# Mutations in an antibody Fv against a Thiocapsa Tat pathway signal sequence domain protein

## Sequences and site

Target, the Thiocapsa Tat pathway signal sequence domain protein or one domain of it: MNHRNLMQALLLLSIGTFTGIGSAQEIKLELNKMEPQPETKACRAYLVFDNSAGPAIEALQLDLILFDQAGVIVRRLAVDTAPLRAAKTTVKLFDIPVLDCADIRRILINEVLECRDAEGPQTDCIERLTLSTRAETQLVK

Starting Fv: VH: QVQLVQSGAEVKKPGSSVKVSCKASGGTFSTFIIHWVRQAPGQGLEWIGRIIVINDVTNYNQKFKGRATITADKSTSTAYMELSSLRSEDTAVYYCARFPTPQNADGDYWGQGTLVTVSS VL: QIQLTQSPSSLSASVGDRVTITCSASSSLIDIYWYQQKPGKAPKAWIYYTKYLESGVPSRFSGSGSGTDYTLTISSLQPEDFATYYCQQNFGTAPTFGGGTKVEIK

Predicted structure:
Amino acid sequence: MNHRNLMQALLLLSIGTFTGIGSAQEIKLELNKMEPQPETKACRAYLVFDNSAGPAIEALQLDLILFDQAGVIVRRLAVDTAPLRAAKTTVKLFDIPVLDCADIRRILINEVLECRDAEGPQTDCIERLTLSTRAETQLVK
Amino acid sequence: QVQLVQSGAEVKKPGSSVKVSCKASGGTFSTFIIHWVRQAPGQGLEWIGRIIVINDVTNYNQKFKGRATITADKSTSTAYMELSSLRSEDTAVYYCARFPTPQNADGDYWGQGTLVTVSS
Amino acid sequence: QIQLTQSPSSLSASVGDRVTITCSASSSLIDIYWYQQKPGKAPKAWIYYTKYLESGVPSRFSGSGSGTDYTLTISSLQPEDFATYYCQQNFGTAPTFGGGTKVEIK
Repeated sequence: MNHRNLMQALLLLSIGTFTGIGSAQEIKLELNKMEPQPETKACRAYLVFDNSAGPAIEALQLDLILFDQAGVIVRRLAVDTAPLRAAKTTVKLFDIPVLDCADIRRILINEVLECRDAEGPQTDCIERLTLSTRAETQLVK
Repeated sequence: QVQLVQSGAEVKKPGSSVKVSCKASGGTFSTFIIHWVRQAPGQGLEWIGRIIVINDVTNYNQKFKGRATITADKSTSTAYMELSSLRSEDTAVYYCARFPTPQNADGDYWGQGTLVTVSS
Repeated sequence: QIQLTQSPSSLSASVGDRVTITCSASSSLIDIYWYQQKPGKAPKAWIYYTKYLESGVPSRFSGSGSGTDYTLTISSLQPEDFATYYCQQNFGTAPTFGGGTKVEIK
């Protein structure tokens, strides 16, 4: 009833017609800015999500692993980035606690811990993400 | 300055339901993730579930799935936890809490607790 | 799914003693949190991100550790430190708490 049924359904839908079930619907994710927060000693990350190609996302939790300039893991954050409306670019902010922005060389999206749209849980959201950065900090998956 | 204020103590009979409220002040309630945690007498802390208020997404500890219902009312800045089919082992202090998250990094806030006693 | 095991479950110590409480995780963590709870009160945030003291926490408290092994240390126990201490991991959806360590003053 589980994995085999889903794969069978996708196969049947892709034979005669194009459907959204069998295709990755791209979510463009840009790390736009890393901004020091002097009062809290946090680093604020600005994430720009372009969800123009796919459905609204009701839950999207990212497992982020942060590396310092020496390549050593210094933080791991679970960041809830939904809702993302369909056909819209949305800015989401999150704070990285007690860490200077300049000390963060790279952010890895290690996993998508939860991804849900109106059809329920989705398992391909890591593949839907196309990453870019305007900051010196790298963003990778 | 976020404050979480819970409803008062309740005495319930086995088989009944209880609904505990958690009113938030300060901050922007619609951005909160509210957790519910309970503590039986002499015992540790047990997570019940959470609600992401902005879009009412809930997650539950499997132990309570089917009996616990967590909701939020943005117009009153109030979260609720309802537990049905009560048993004596559900006697506990029930807390609402807002843990620090990357989206809500301004602190850790707990309600004062609500004692629910289930006795015949 | 990360289990936290605290040790000891309880201890008795004299004012002035050095007290160490351990928290062991079933898999590697980056950060851990400590809470203090006094009878009849909600838990209170005490140490965050393994080693940083919350505002108002006396400097006799410290936290350390990495990977699977973490500690809370009280360098010179005071009467007001009588409480139960919990470790917590707060990654993802479901926080996990240790079983608690009750510190009693002799």

The site consists mainly of target strands, where hydrophobic L77, V79 and F94 lie among charged R76, D80 and D95, with P83, P97 and V98 in adjoining loops. Numbering is sequential along each chain. All structures and outcomes here are computed, and none has been checked by experiment. Each mutant is built on and compared with the running best, initially the starting Fv.

## Light-chain D to W at position 31 and Y to W at position 49

Light-chain D31 in CDR-L1 grazes target R75, and light-chain Y49 in CDR-L2 rests against target P97. With tryptophan at both, the Fv is much less likely to bind, by the model. No reliable bound arrangement emerges. The bulky rings may crowd the interface, though neither mutation is tested alone.

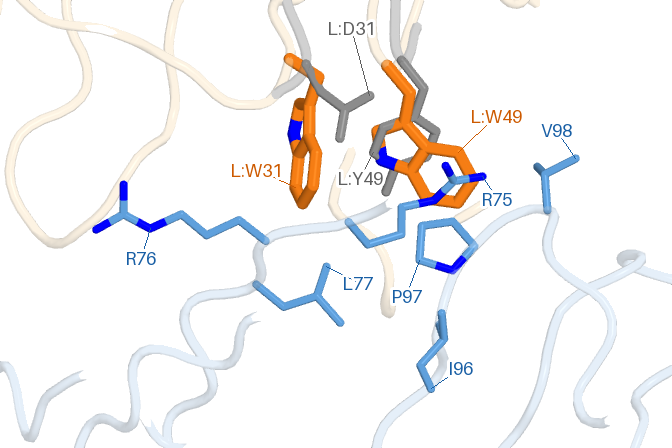
Light-chain D to W at position 31 and Y to W at position 49 are overlaid on the earlier pose near target R75 and P97, with old side chains gray, new ones orange and target residues blue. Only one of the repeated predictions is pictured each time, with dashes for its possible hydrogen bonds; some don't hold up in repeat predictions, and the text doesn't count them.

## Heavy-chain I to R at position 52

Heavy-chain I52 in CDR-H2 makes only marginal contact with target D80. Arginine leaves the modelled interaction essentially unchanged and is not retained. It forms a salt bridge with target D80 and a hydrogen bond to the target E58 backbone; the cost of desolvating the charges may offset these gains.

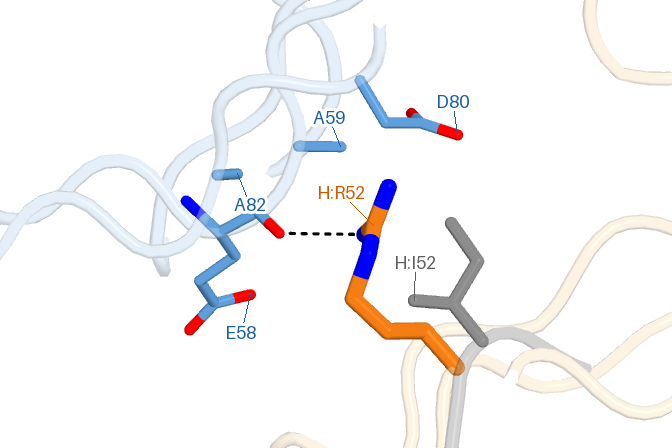
Heavy-chain I to R at position 52 is shown with target E58 and D80.

## Light-chain F to L at position 91

Light-chain F91 in CDR-L3 lies against target D63, R76, L77, A78 and L113. The leucine mutant is expected to be a much weaker binder. Only the target R76 contact survives, suggesting that a smaller aliphatic side chain cannot cover this patch.

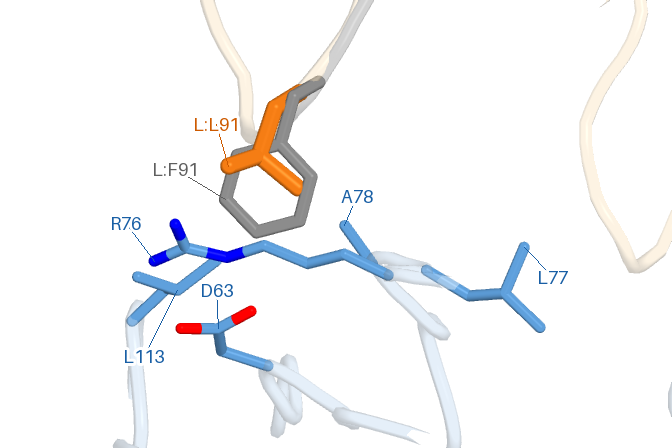
Light-chain F to L at position 91 is shown with target R76, L77 and L113.

## Heavy-chain Q to S at position 103 and light-chain P to A at position 95

Heavy-chain Q103 in CDR-H3 sits against target D80 and hydrogen-bonds to its backbone, while light-chain P95 in CDR-L3 has no persistent target contact. The predicted effect is strongly negative, and the Fv cannot be placed reliably. Serine may be too short for the hydrogen bond, or losing proline may loosen CDR-L3.

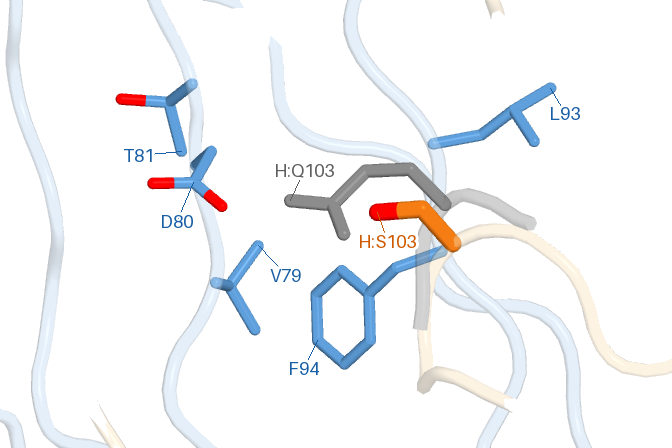
Heavy-chain Q to S at position 103 appears beside target V79 and D80.

## Heavy-chain Q to Y at position 103

This mutation alone replaces the glutamine that bonds to the target D80 backbone. The modelled interaction gets much weaker, with no well-defined complex. Tyrosine can donate a hydrogen bond, but its rigid ring probably cannot put the hydroxyl where the amide sits.

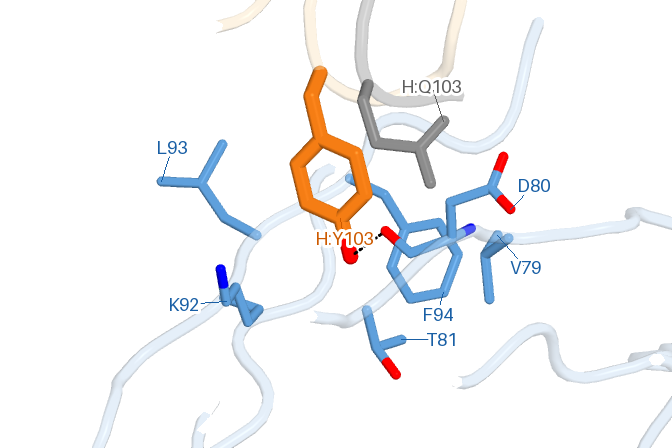
Heavy-chain Q to Y at position 103 appears beside target D80, L93 and F94.

## Heavy-chain F to Y at position 32 and Q to L at position 103

Heavy-chain F32 in CDR-H1 makes no lasting target contact, whereas heavy-chain Q103 engages target D80. By the model, this mutant is far less likely to bind. Heavy-chain Y32 remains unengaged, and heavy-chain L103 only brushes target L93. The lost hydrogen bond is a plausible cause, although this pair does not isolate it.

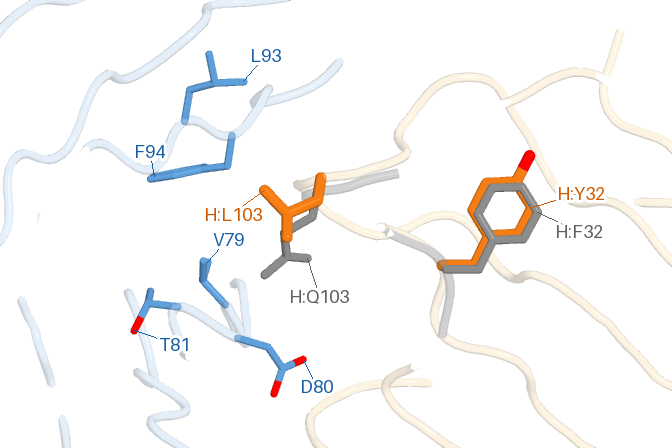
Heavy-chain F to Y at position 32 and Q to L at position 103 are shown with target D80 and L93.

## Heavy-chain N to Y at position 59 and Q to H at position 103

Heavy-chain N59 in CDR-H2 lightly touches target E114, and heavy-chain Q103 bonds to target D80. Together the mutations have a large negative predicted effect. The bound arrangement is uncertain. Histidine, though polar, may lack glutamine's reach and flexibility; the tyrosine could also contribute.

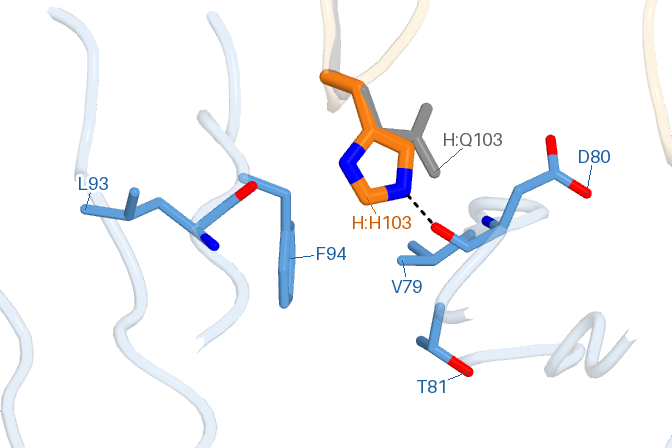
Heavy-chain Q to H at position 103 is drawn with target V79, D80 and F94.

## Light-chain F to W at position 91

This mutation enlarges the ring covering target D63, R76, L77, A78 and L113. The mutant is expected to be a weaker binder, so the starting Fv remains the running best. Tryptophan touches the same residues, and heavy-chain V57 gains contact with target A59. These contacts do not explain the decline.

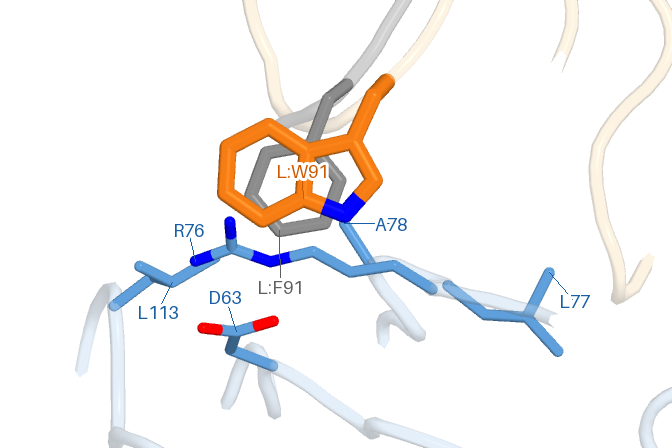
Light-chain F to W at position 91 is drawn with target D63, R76 and L113.

## Heavy-chain V to Y at position 57

Heavy-chain V57 in CDR-H2 only just reaches target E58, E114 and R116. With tyrosine, the modelled interaction gets stronger, and this mutant becomes the running best. Heavy-chain Y57 lies against target A59, E114 and R116 and hydrogen-bonds to E114, while heavy-chain N55 gains contact with target P83. A longer side chain with a polar tip apparently suits this charged surface.

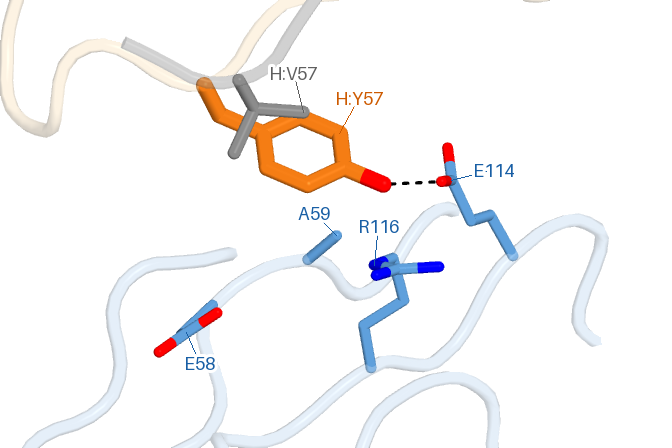
Heavy-chain V to Y at position 57 is shown with target A59, E114 and R116.

## Light-chain I to L at position 30 and Y to I at position 52

Light-chain I30 in CDR-L1 contacts target R76, and light-chain Y52 in CDR-L2 contacts target V98. The predicted effect is about neutral, and neither mutation is kept. Light-chain L30 spreads over target I73, R75 and R76, and light-chain I52 still meets V98. Light-chain Y49 gains target R75 and L77, and the light-chain G92 backbone hydrogen-bonds to target Q61. The mutated positions seem to tolerate other hydrophobic shapes.

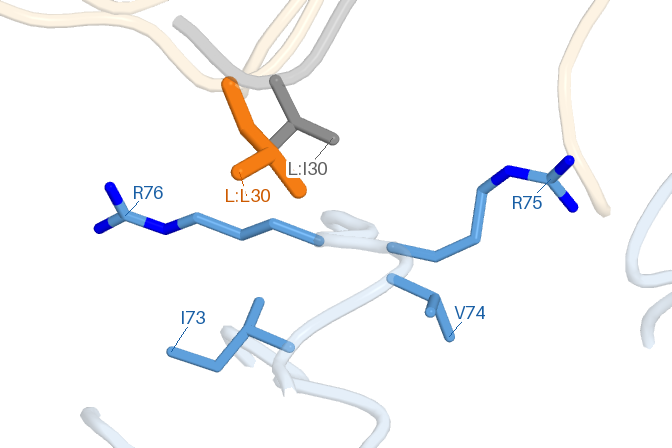
Light-chain I to L at position 30 appears beside target I73, R75 and R76.

## Heavy-chain P to G at position 102 and Q to R at position 103

Heavy-chain P102 in CDR-H3 nestles against target L77, V79 and F94, with a main-chain hydrogen bond to the D95 backbone. Heavy-chain Q103 now touches target V79 as well as D80. The model makes this mutant far less likely to bind and finds no dependable complex. Glycine probably sacrifices packing and rigidity, and arginine may fit poorly despite the nearby acid; their effects cannot be separated.

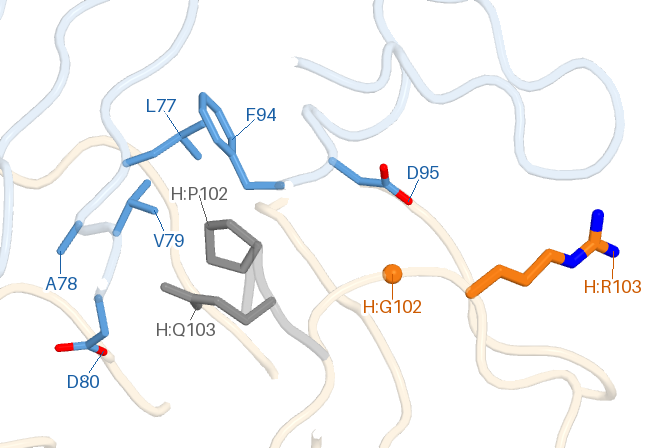
Heavy-chain P to G at position 102 and Q to R at position 103 are overlaid on the earlier pose near target V79, D80 and F94.

## Heavy-chain Q to L at position 103

Leucine alone replaces the glutamine contacting target V79 and D80. A much weaker binder is expected, and its placement is unresolved. Leucine is similar in size but has no amide, which points to the hydrogen bond as important.

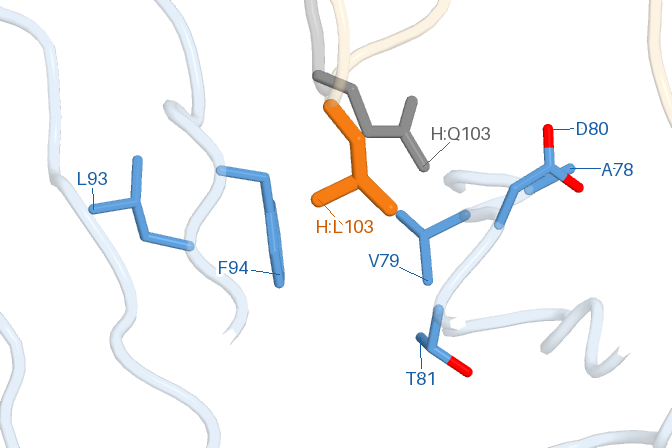
Heavy-chain Q to L at position 103 is drawn with target V79 and D80.

## Heavy-chain I to R at position 52 and light-chain L to D at position 29

In the running best, heavy-chain I52 rests against target D80, and light-chain L29 in CDR-L1 has no consistent target contact. The predicted effect is positive, and both mutations are carried forward.

Heavy-chain R52 forms a salt bridge with target D80, hydrogen-bonds to the E58 backbone and touches A82. Light-chain D29 grazes target R76, to which the light-chain S28 backbone now hydrogen-bonds. Heavy-chain Y57 gains target E58, while light-chain T93 loses its hydrogen bond to target Q61. Both new charges complement the target. Because arginine alone is neutral in the starting Fv, the gain may reflect the aspartate, cooperation with heavy-chain Y57, or both.

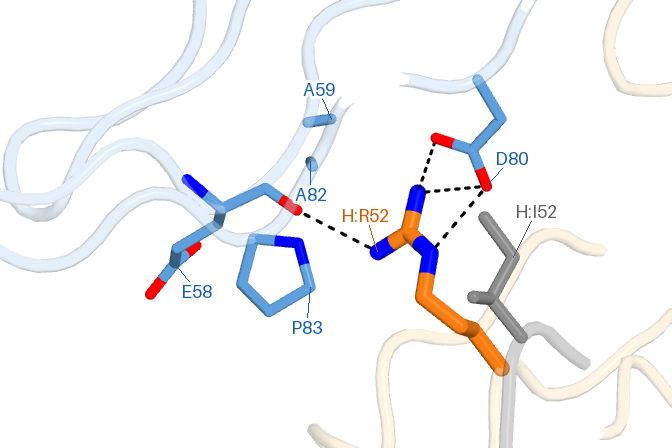
Heavy-chain I to R at position 52 is shown with target E58, D80 and A82.

## Heavy-chain Q to L at position 103, with heavy-chain R52 present

Heavy-chain Q103 still bonds to the backbone of target D80, which heavy-chain R52 now also engages. With leucine, the modelled interaction gets far weaker. Heavy-chain L103 merely skims target D80 and F94, suggesting that the added arginine cannot compensate for the lost amide.

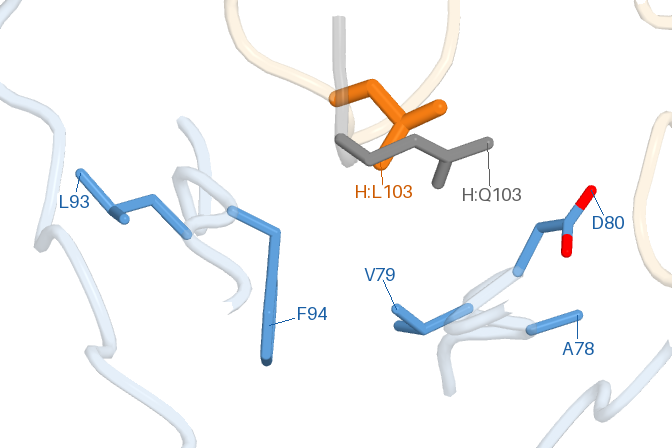
Heavy-chain Q to L at position 103 appears beside target D80 and F94.

## Light-chain T to Y at position 93

Light-chain T93 in CDR-L3 makes faint contact with target Q61 and E114. The mutant is about as likely to bind as the running best, by the model, and is not kept. Light-chain Y93 lies against target E114 and hydrogen-bonds through its backbone to target Q61. Why these contacts bring no benefit is unclear.

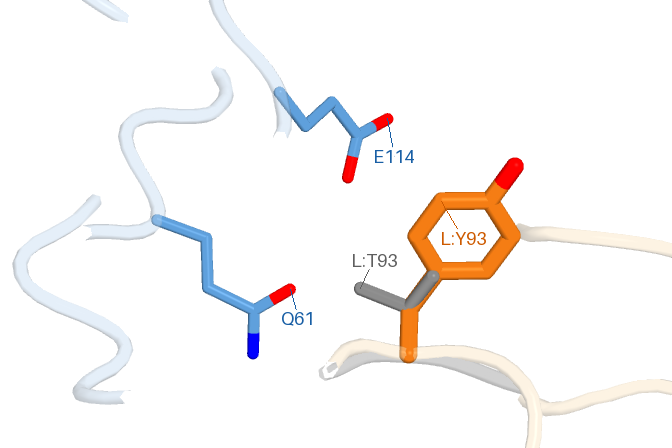
Light-chain T to Y at position 93 is drawn with target Q61 and E114.

## Final design

The overall best carries heavy-chain I to R at position 52 and V to Y at position 57, plus light-chain L to D at position 29. It is expected to be a much stronger binder than the starting Fv, and its interface is predicted with confidence.

Final Fv: VH: QVQLVQSGAEVKKPGSSVKVSCKASGGTFSTFIIHWVRQAPGQGLEWIGRIRVINDYTNYNQKFKGRATITADKSTSTAYMELSSLRSEDTAVYYCARFPTPQNADGDYWGQGTLVTVSS VL: QIQLTQSPSSLSASVGDRVTITCSASSSDIDIYWYQQKPGKAPKAWIYYTKYLESGVPSRFSGSGSGTDYTLTISSLQPEDFATYYCQQNFGTAPTFGGGTKVEIK

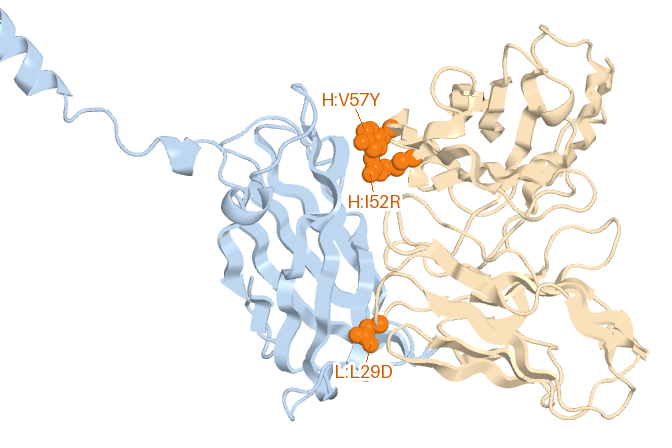
The final complex shows the target in pale blue, the Fv in pale orange and the mutated side chains as orange spheres.

## What the predictions favor

The predictions favor glutamine at heavy-chain 103, hydrogen-bonded to the target D80 backbone, and phenylalanine at light-chain 91, covering the patch around target L77 and L113. Heavy-chain P102 supplies hydrophobic packing and backbone pairing, although it is never mutated alone.

Around this core, they favor tyrosine at heavy-chain 57, reaching target E114 and R116. In that background, they also favor the combination of heavy-chain R52 facing target D80 and light-chain D29 near target R76. Light-chain positions 30, 52 and 93 appear more permissive, and added contacts alone do not ensure a predicted gain.

The predictions argue against replacing heavy-chain Q103, shrinking or enlarging light-chain F91, and placing tryptophans at light-chain 31 and 49 together.